Side-chain changes in a nanobody against a Planctomycetia nucleotidyl transferase domain protein

The starting design was a 114-residue nanobody, modelled with all three CDR loops against a polymerase nucleotidyl transferase domain-containing protein from Planctomycetia. All structures and outcomes described here are predictions, and none has been checked in the laboratory.

Target sequence, possibly a single domain of the protein: MLPQFDENGYLPPGIHRCEVDEIVKRFGTGSPEREVETQELLDFIEWARRAGIRRLVINGSFATGKAAPNDVDIVVLPGADYPRGENACTEEESRWPFLQIVVAVDDDDLQTWALEDFGTDRTQLKKGVVEVSL

Starting nanobody: QVQLQESGGGLVQAGGSLRLSCAASGSISSFDVVGWYRQAPGKQREFVAISGKHSIEYAGSVKGRFTISRDNAKNTVYLQMNSLEPEDTAVYYCNVLRRLVFYWGQGTQVTVSA

Here is the predicted structure of the unmutated complex.
Amino acid sequence: MLPQFDENGYLPPGIHRCEVDEIVKRFGTGSPEREVETQELLDFIEWARRAGIRRLVINGSFATGKAAPNDVDIVVLPGADYPRGENACTEEESRWPFLQIVVAVDDDDLQTWALEDFGTDRTQLKKGVVEVSL
Amino acid sequence: QVQLQESGGGLVQAGGSLRLSCAASGSISSFDVVGWYRQAPGKQREFVAISGKHSIEYAGSVKGRFTISRDNAKNTVYLQMNSLEPEDTAVYYCNVLRRLVFYWGQGTQVTVSA
């Protein structure tokens, strides 16, 4: 279960693991932006499970108490089964316009993305991020 | 859309060095994962080196001998190969992974003679 937001509307620093249902409860309401973004996020999570993504971390203002974030920042770590080759999927580039997707190469890269690139706001305050159980 | 072209391959004696270059037609950003893979005749394409924003990973067989690097201002990825062995003989492919899509080059041949 995700902890409460602090005085800045942030989760405590760190990676907080949860199920998708908790994402919907905590972040999926409160504005039209969050409703649309959450629907795209749910579609992406379903795709990610089938595609062989191993880890998925949700960051940025979506993972805060901000009423109307403009997008959802996501870091993924592909598993061994993620498709590669000449015909590796090109369709996903435009499928989720509200998702800002970056790819990590290993667990250390993912952790640094989560805790340093996304886990610090513009004023250098630390904040928590959310990992979805896949 | 990224188009990639490798260069710098060739024939070299064991113990020698080569530097491969991979020129991209579009911009390479710090958010892109870049990599090198290789395929020897009759074998599957295998990972050589990949560089994300915060980590670089090497195949065990090349660690300490090969170095991946990139110059995003020049849209170029490099593979420095030192202490080459005949087992390094393969076609080497450059790779960019952007937003879940893999972009591959056409490959450059590296041949290491005994």
């Amino acid at each position: 279960m995700l902890p409460q937001f602090d005085e800045n509307g942030y989760l405590p620093p760190g990676i907080h693991r949860c199920e998708v249902d908790e994402i919907v409860k905590r972040f999926g309401t409160g504005s039209p932006e969050r409703e649309v973004e959450t629907q795209e996020l749910l579609d992406f999570i379903e795709w990610a499970r089938r595609a062989g993504i191993r880890r998925l971390v949700i960051n940025g203002s979506f993972a805060t108490g901000k009423a109307a974030p403009n997008d959802v920042d996501i870091v993924v770590l592909p598993g061994a089964d993620y498709p590669r080759g000449e015909n590796a999927c090109t369709e996903e580039e435009s499928r989720w316009p509200f998702l800002q997707i970056v790819v990590a190469v290993d667990d250390d890269d993912l952790q640094t993305w989560a805790l340093e690139d996304f886990g610090t706001d513009r004023t250098q305050l630390k904040k928590g991020v959310v990992e979805v159980s896949l | 859309q990224v188009q990639l072209q490798e260069s710098g391959g060739g024939l070299v004696q064991a113990g020698g060095s080569l530097r491969l270059s991979c020129a991209a037609s579009g911009s390479i950003s710090s958010f892109d994962v870049v990599g090198w893979y290789r395929q020897a005749p009759g074998k599957q394409r295998e990972f050589v080196a990949i560089s994300g924003k915060h980590s670089i990973e090497y195949a065990g067989s090349v660690k300490g001998r090969f170095t991946i690097s990139r110059d995003n201002a020049k849209n170029t990825v490099y593979l420095q190969m030192n202490s080459l062995e005949p087992e390094d003989t393969a076609v080497y492919y450059c790779n960019v992974l952007r937003r879940l899509v893999f972009y591959w080059g056409q490959g450059t041949q590296v041949t290491v003679s005994a």

Numbering runs sequentially along each chain and follows no antibody scheme. In the binder's CDR3, L100 sat in a hydrophobic pocket lined by target F44, W47, V76, Y82, I101 and V103, while its neighbor R99 hydrogen-bonded to the target backbone. CDR1 lay against target V102, V103, V105 and W113. CDR2 faced an acidic stretch containing target D106, D109 and D117. Each candidate was made from the baseline, the best design up to that point, and compared with it.

The first candidate combined S55D in CDR2 with L97Q in CDR3. S55 had hydrogen-bonded to target D106, and L97 had rested on target V103. Computed binding went down. The glutamine still reached V103, but the aspartate lost the hydrogen bond and lay close to target D106 and D108. Repulsion between like charges was a likely cause, although the two changes were not separated.

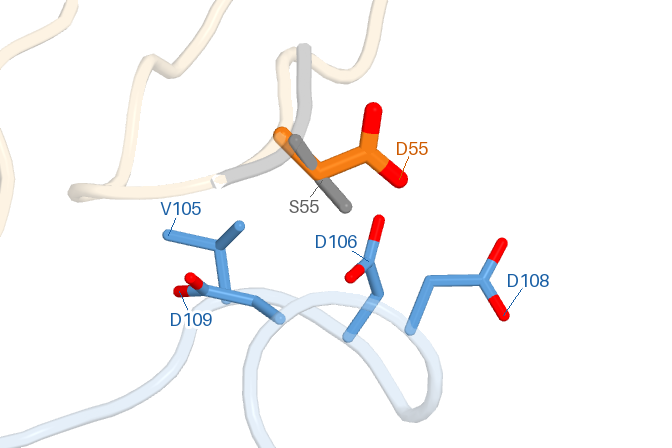
S55D beside target D106, D108 and D109, with the old side chain gray, the new one orange and target residues blue. The close-ups each come from a single predicted structure, whose polar contacts are dashed; a bond that most other predictions lack is treated as absent in the text.

G52R replaced a CDR2 glycine that had only grazed target V105 and D109. The calculation strongly disfavored it and gave no reliable placement for the nanobody. There was probably too little room for arginine, however well its charge suited the nearby aspartates.

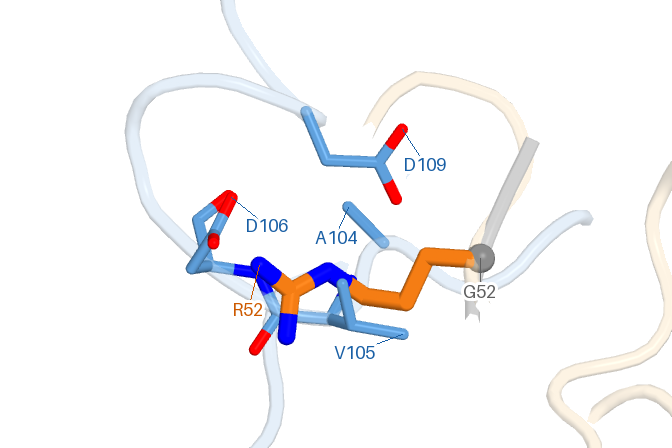
G52R laid onto the earlier design's pose, near target V105, D106 and D109.

Next came F31W, R99L and L100K together. F31 in CDR1 had touched target V102 and W113, R99 had bonded to the backbone of target E93, W96 and L99, and L100 had occupied the pocket. This candidate was far inferior by the score, and its binding arrangement was uncertain. Burying a lysine among hydrophobic residues and removing the arginine's hydrogen bond donors were both plausible costs.

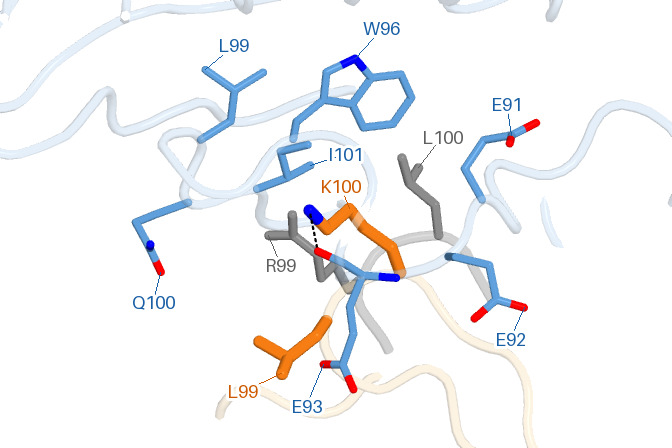
L100K and R99L with target E93, W96, L99 and I101.

L97I and R99V placed branched hydrophobic residues in CDR3, where L97 had contacted target V103 and R99 had lain against target E93 and I101 while making its backbone bonds. Computed binding fell sharply, and no dependable complex emerged. Valine cannot make side-chain hydrogen bonds, so suspicion again fell on the loss of R99, though isoleucine may also have disturbed the loop.

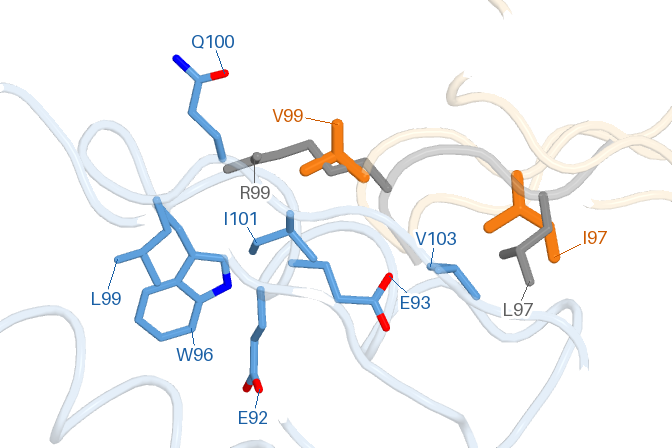
R99V and L97I with target E93, W96, I101 and V103.

Another candidate paired E57V in CDR2 with L100F. E57 had sat near the like charge of target D106, while L100 had filled the pocket and made a backbone hydrogen bond to target Y82. The pair was superior by the score and became the baseline. V57 lay against target V105 and D106. F100 kept most of the pocket contacts, exchanging target Y82 for C89, and binder framework residues Y37 and F47 reached target P83 and R84, respectively. Relief of repulsion and fuller packing by the aromatic ring could each have contributed.

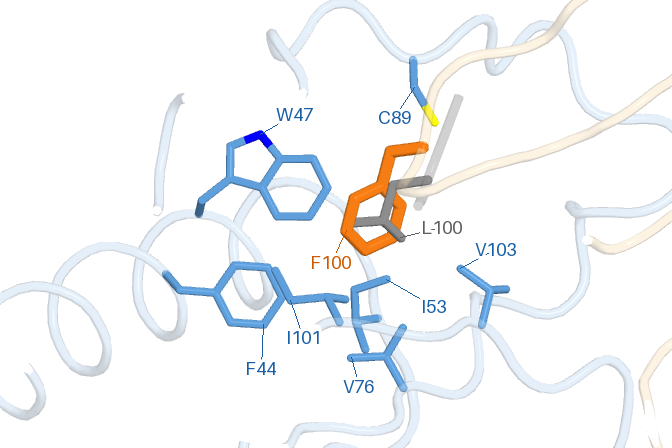
L100F among target F44, W47, V76, C89, I101 and V103.

On that baseline, S55R, R99G and F102Y were tried together. S55 had bonded to target D106 and the backbone of D109, R99 had held its backbone partners, and F102 in CDR3 had touched target Y82 and C89. The combination was heavily disfavored by the calculation, leaving no trustworthy contacts to inspect. Glycine would remove the arginine's bonds and loosen the loop, but crowding at position 55 was also possible.

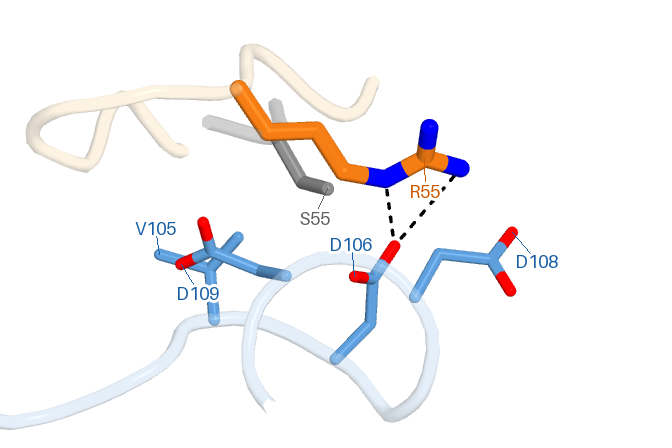
S55R near target V105, D106, D108 and D109.

V33T altered a single CDR1 residue that had nestled against target V103 and V105. Computed binding dropped steeply, and the nanobody could not be placed with confidence. Threonine has nearly the shape of valine, with a hydroxyl in place of one methyl group. The result therefore suggested that this hydrophobic patch poorly tolerated a polar group, which would have to shed water on binding.

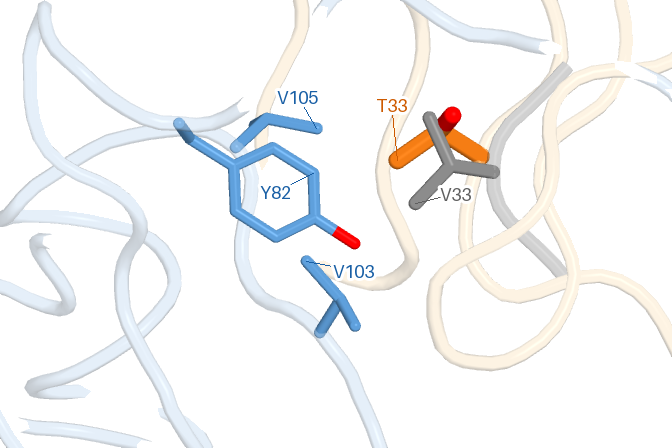
V33T with target Y82, V103 and V105.

S30D and F102Q changed a CDR1 serine with no persistent target contact and the ring lying on target Y82 and C89. The candidate was inferior by the score. D30 found no steady partner either, Q102 only brushed target Y82, N87 and C89, and binder F31 lost contact with target W113. Reduced packing or the added negative charge might have been responsible.

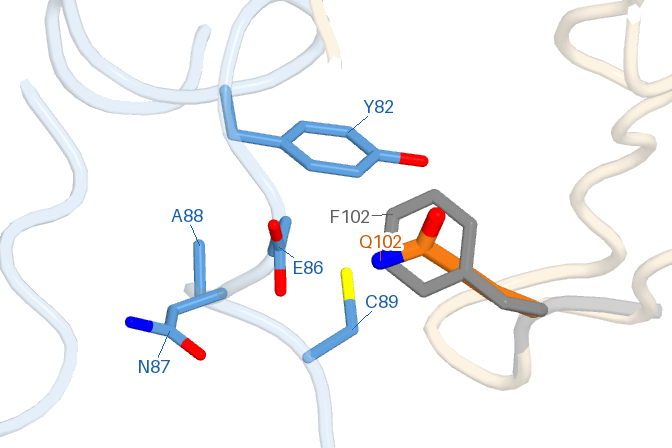
F102Q beside target Y82, N87 and C89.

V33I and F102W enlarged two hydrophobic residues, the first on target V103 and V105 and the second on target Y82 and C89. The calculation disfavored the pair. I33 kept the same partners, whereas W102 moved to target P83 and G85. Binder F31, F47 and R99 lost their packing against target W113, R84 and I101, respectively, suggesting that the extra bulk shifted the fit.

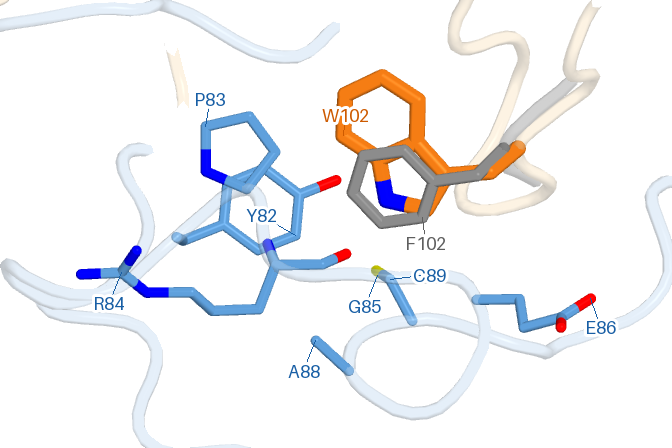
F102W along the target loop containing Y82, P83, G85 and C89.

G52V and R99I replaced the glycine near target V105 and D109 and the arginine bonded to the backbone of target E93, W96 and L99. This design was much inferior by the score and had no well-defined pose. Either change could have sufficed, since valine added bulk at an apparently tight spot and isoleucine could not replace the arginine's hydrogen bonds.

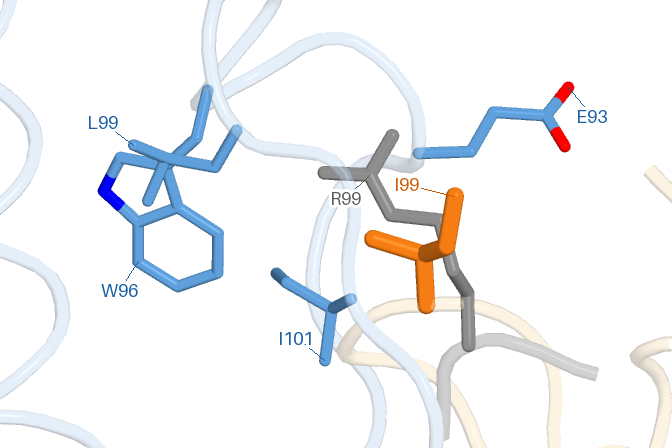
R99I with target E93, W96, L99 and I101.

F31K exchanged the CDR1 ring resting on target V102 and W113 for a flexible, positively charged side chain. Computed binding went up, and the change joined E57V and L100F in the baseline. K31 still touched V102 but no longer W113, while binder F100 gained contact with target I53. No salt bridge to the lysine appeared, so the contacts did not clearly explain the gain. General attraction to the acidic target was one possibility.

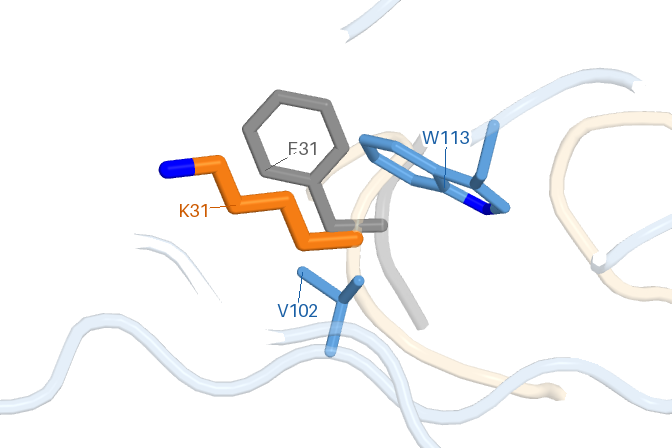
F31K beside target V102 and W113.

I50W and F100W introduced two tryptophans. I50 in CDR2 had touched target Y82, P83 and V105, and F100 had sat in the pocket, its backbone bonded to that of target T90. The result was inferior by the score. W50 contacted target P78 and V105. W100 kept target W47 and I101 and met E92 and W96, but lost F44, I53, V76, C89 and V103. Tryptophan seemed too large to seat as phenylalanine had, though position 50 may have shared the blame.

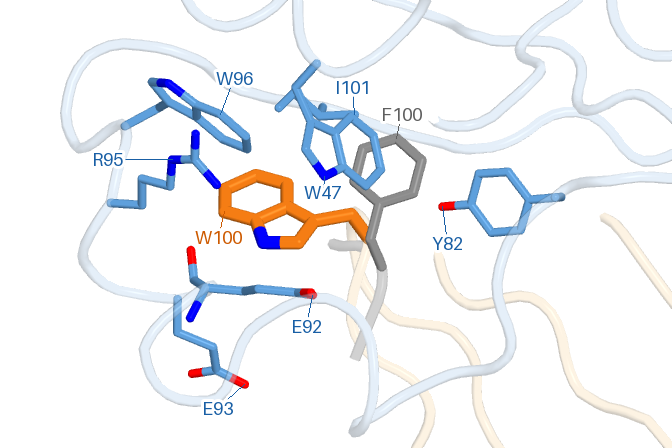
F100W with target W47, E92, W96 and I101.

K31R, L97D and F102E followed. K31 had touched target V102, L97 target Y82 and V103, and F102 target Y82, E86 and C89. Computed binding was essentially unchanged, and the baseline was kept. R31 stayed on V102, D97 only skimmed Y82, and E102 lay against target A88. Binder Y103 gained a hydrogen bond to target E91, while R99 lost some of its backbone bonds. Hydrophobic side chains at 97 and 102 appeared dispensable, although gains and losses may have cancelled.

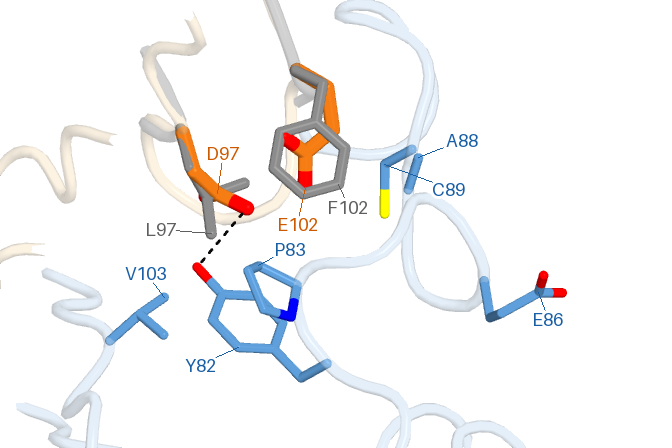
F102E and L97D with target Y82, E86, A88, C89 and V103.

G52N put a small polar side chain where glycine had made only glancing contact with target V105 and D109. It was strongly disfavored by the calculation. The asparagine did form hydrogen bonds, to target D109 and the backbone of V103. However, binder H54 lost its backbone bond and packing with D109, and S55 lost its bond to target D106 while gaining one to D109. The new bonds apparently came at the expense of a better CDR2 arrangement.

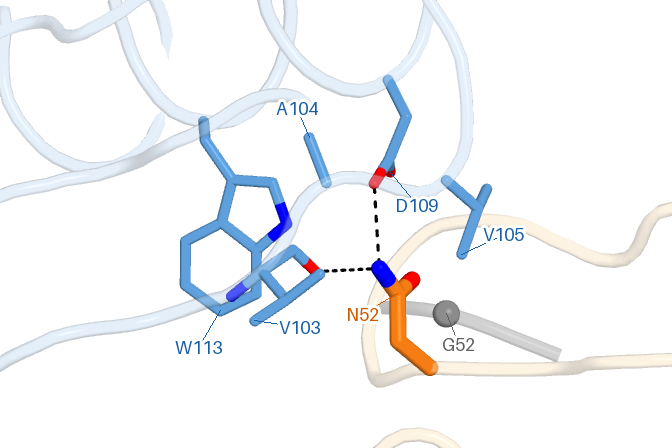
G52N among target V103, V105, D109 and W113.

K53R, L97E and R98Y spanned CDR2 and CDR3. K53 had lain on target W113 and formed a salt bridge with D117, L97 had touched target Y82 and V103, and R98 had rested against target E93. The calculation favored this candidate, and all three changes were carried forward. R53 kept the lysine's contacts, E97 hydrogen-bonded to Y82, and Y98 had no lasting target partner. Binder K31 also reached W113, and R99 exchanged its backbone partner E93 for target S94. The bond to Y82 and arginine's flat charged group against W113 were plausible benefits, but neither was isolated.

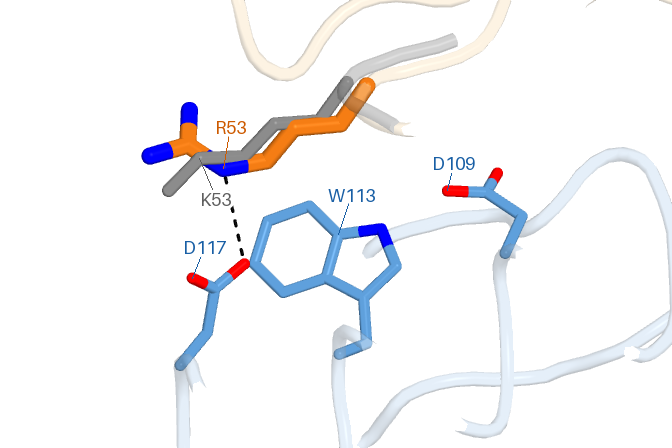
K53R with target D109, W113 and D117.

F102Q was then made alone. In this baseline, F102 had contacted target R84, G85 and E86 and bonded through its backbone to target N87. The two designs were about level by the score, so phenylalanine stayed. Q102 retained all but the R84 contact, suggesting that the ring mattered little here. This cast some suspicion on S30D in the earlier pairing, although the baseline and its contacts had since changed.

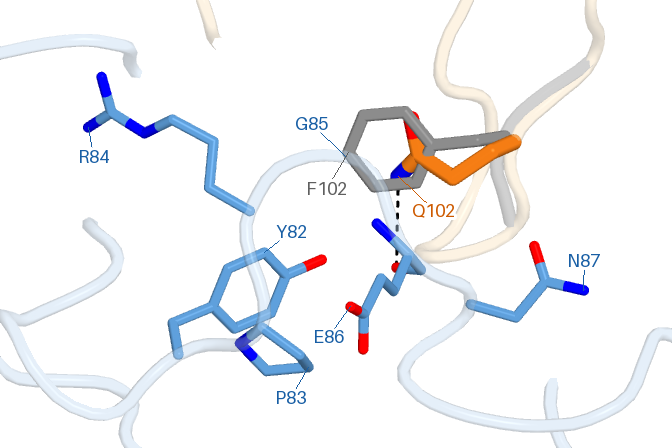
F102Q beside target R84, G85, E86 and N87.

The best design overall carried F31K, K53R, E57V, L97E, R98Y and L100F. It was far superior to the start by the score, and its interface was predicted with confidence.

Final nanobody: QVQLQESGGGLVQAGGSLRLSCAASGSISSKDVVGWYRQAPGKQREFVAISGRHSIVYAGSVKGRFTISRDNAKNTVYLQMNSLEPEDTAVYYCNVEYRFVFYWGQGTQVTVSA

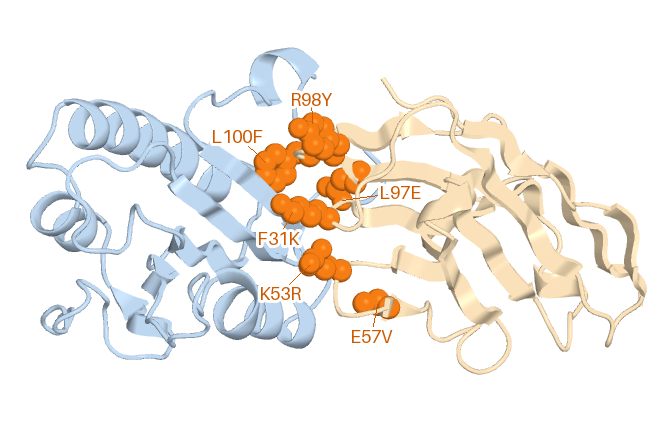
The final complex, with the target pale blue, the binder pale orange and side chains that differ from the start as orange spheres.

For this target, the predictions favored a hydrophobic anchor next to a hydrogen bond donor in CDR3. Binder position 100 was best served by phenylalanine in the pocket around target F44, W47, V76, I101 and V103, with leucine workable and designs containing lysine or tryptophan disfavored. Arginine at 99 held the target backbone, and every candidate lacking it fared far worse, though each carried other changes too. In CDR1, the predictions favored valine at 33 against target V103 and V105, and lysine over phenylalanine at 31.

In CDR2, they favored glycine at 52, a positive side chain at 53 for target W113 and D117, the hydrogen bonds of H54 and S55 left intact, and an uncharged residue at 57. Binder positions 97 and 102 were more permissive and accepted polar or even acidic residues. The changes to avoid, as modelled, were adding a side chain at 52, making 33 polar, removing R99, overfilling the pocket and placing negative charge beside target D106 and D108.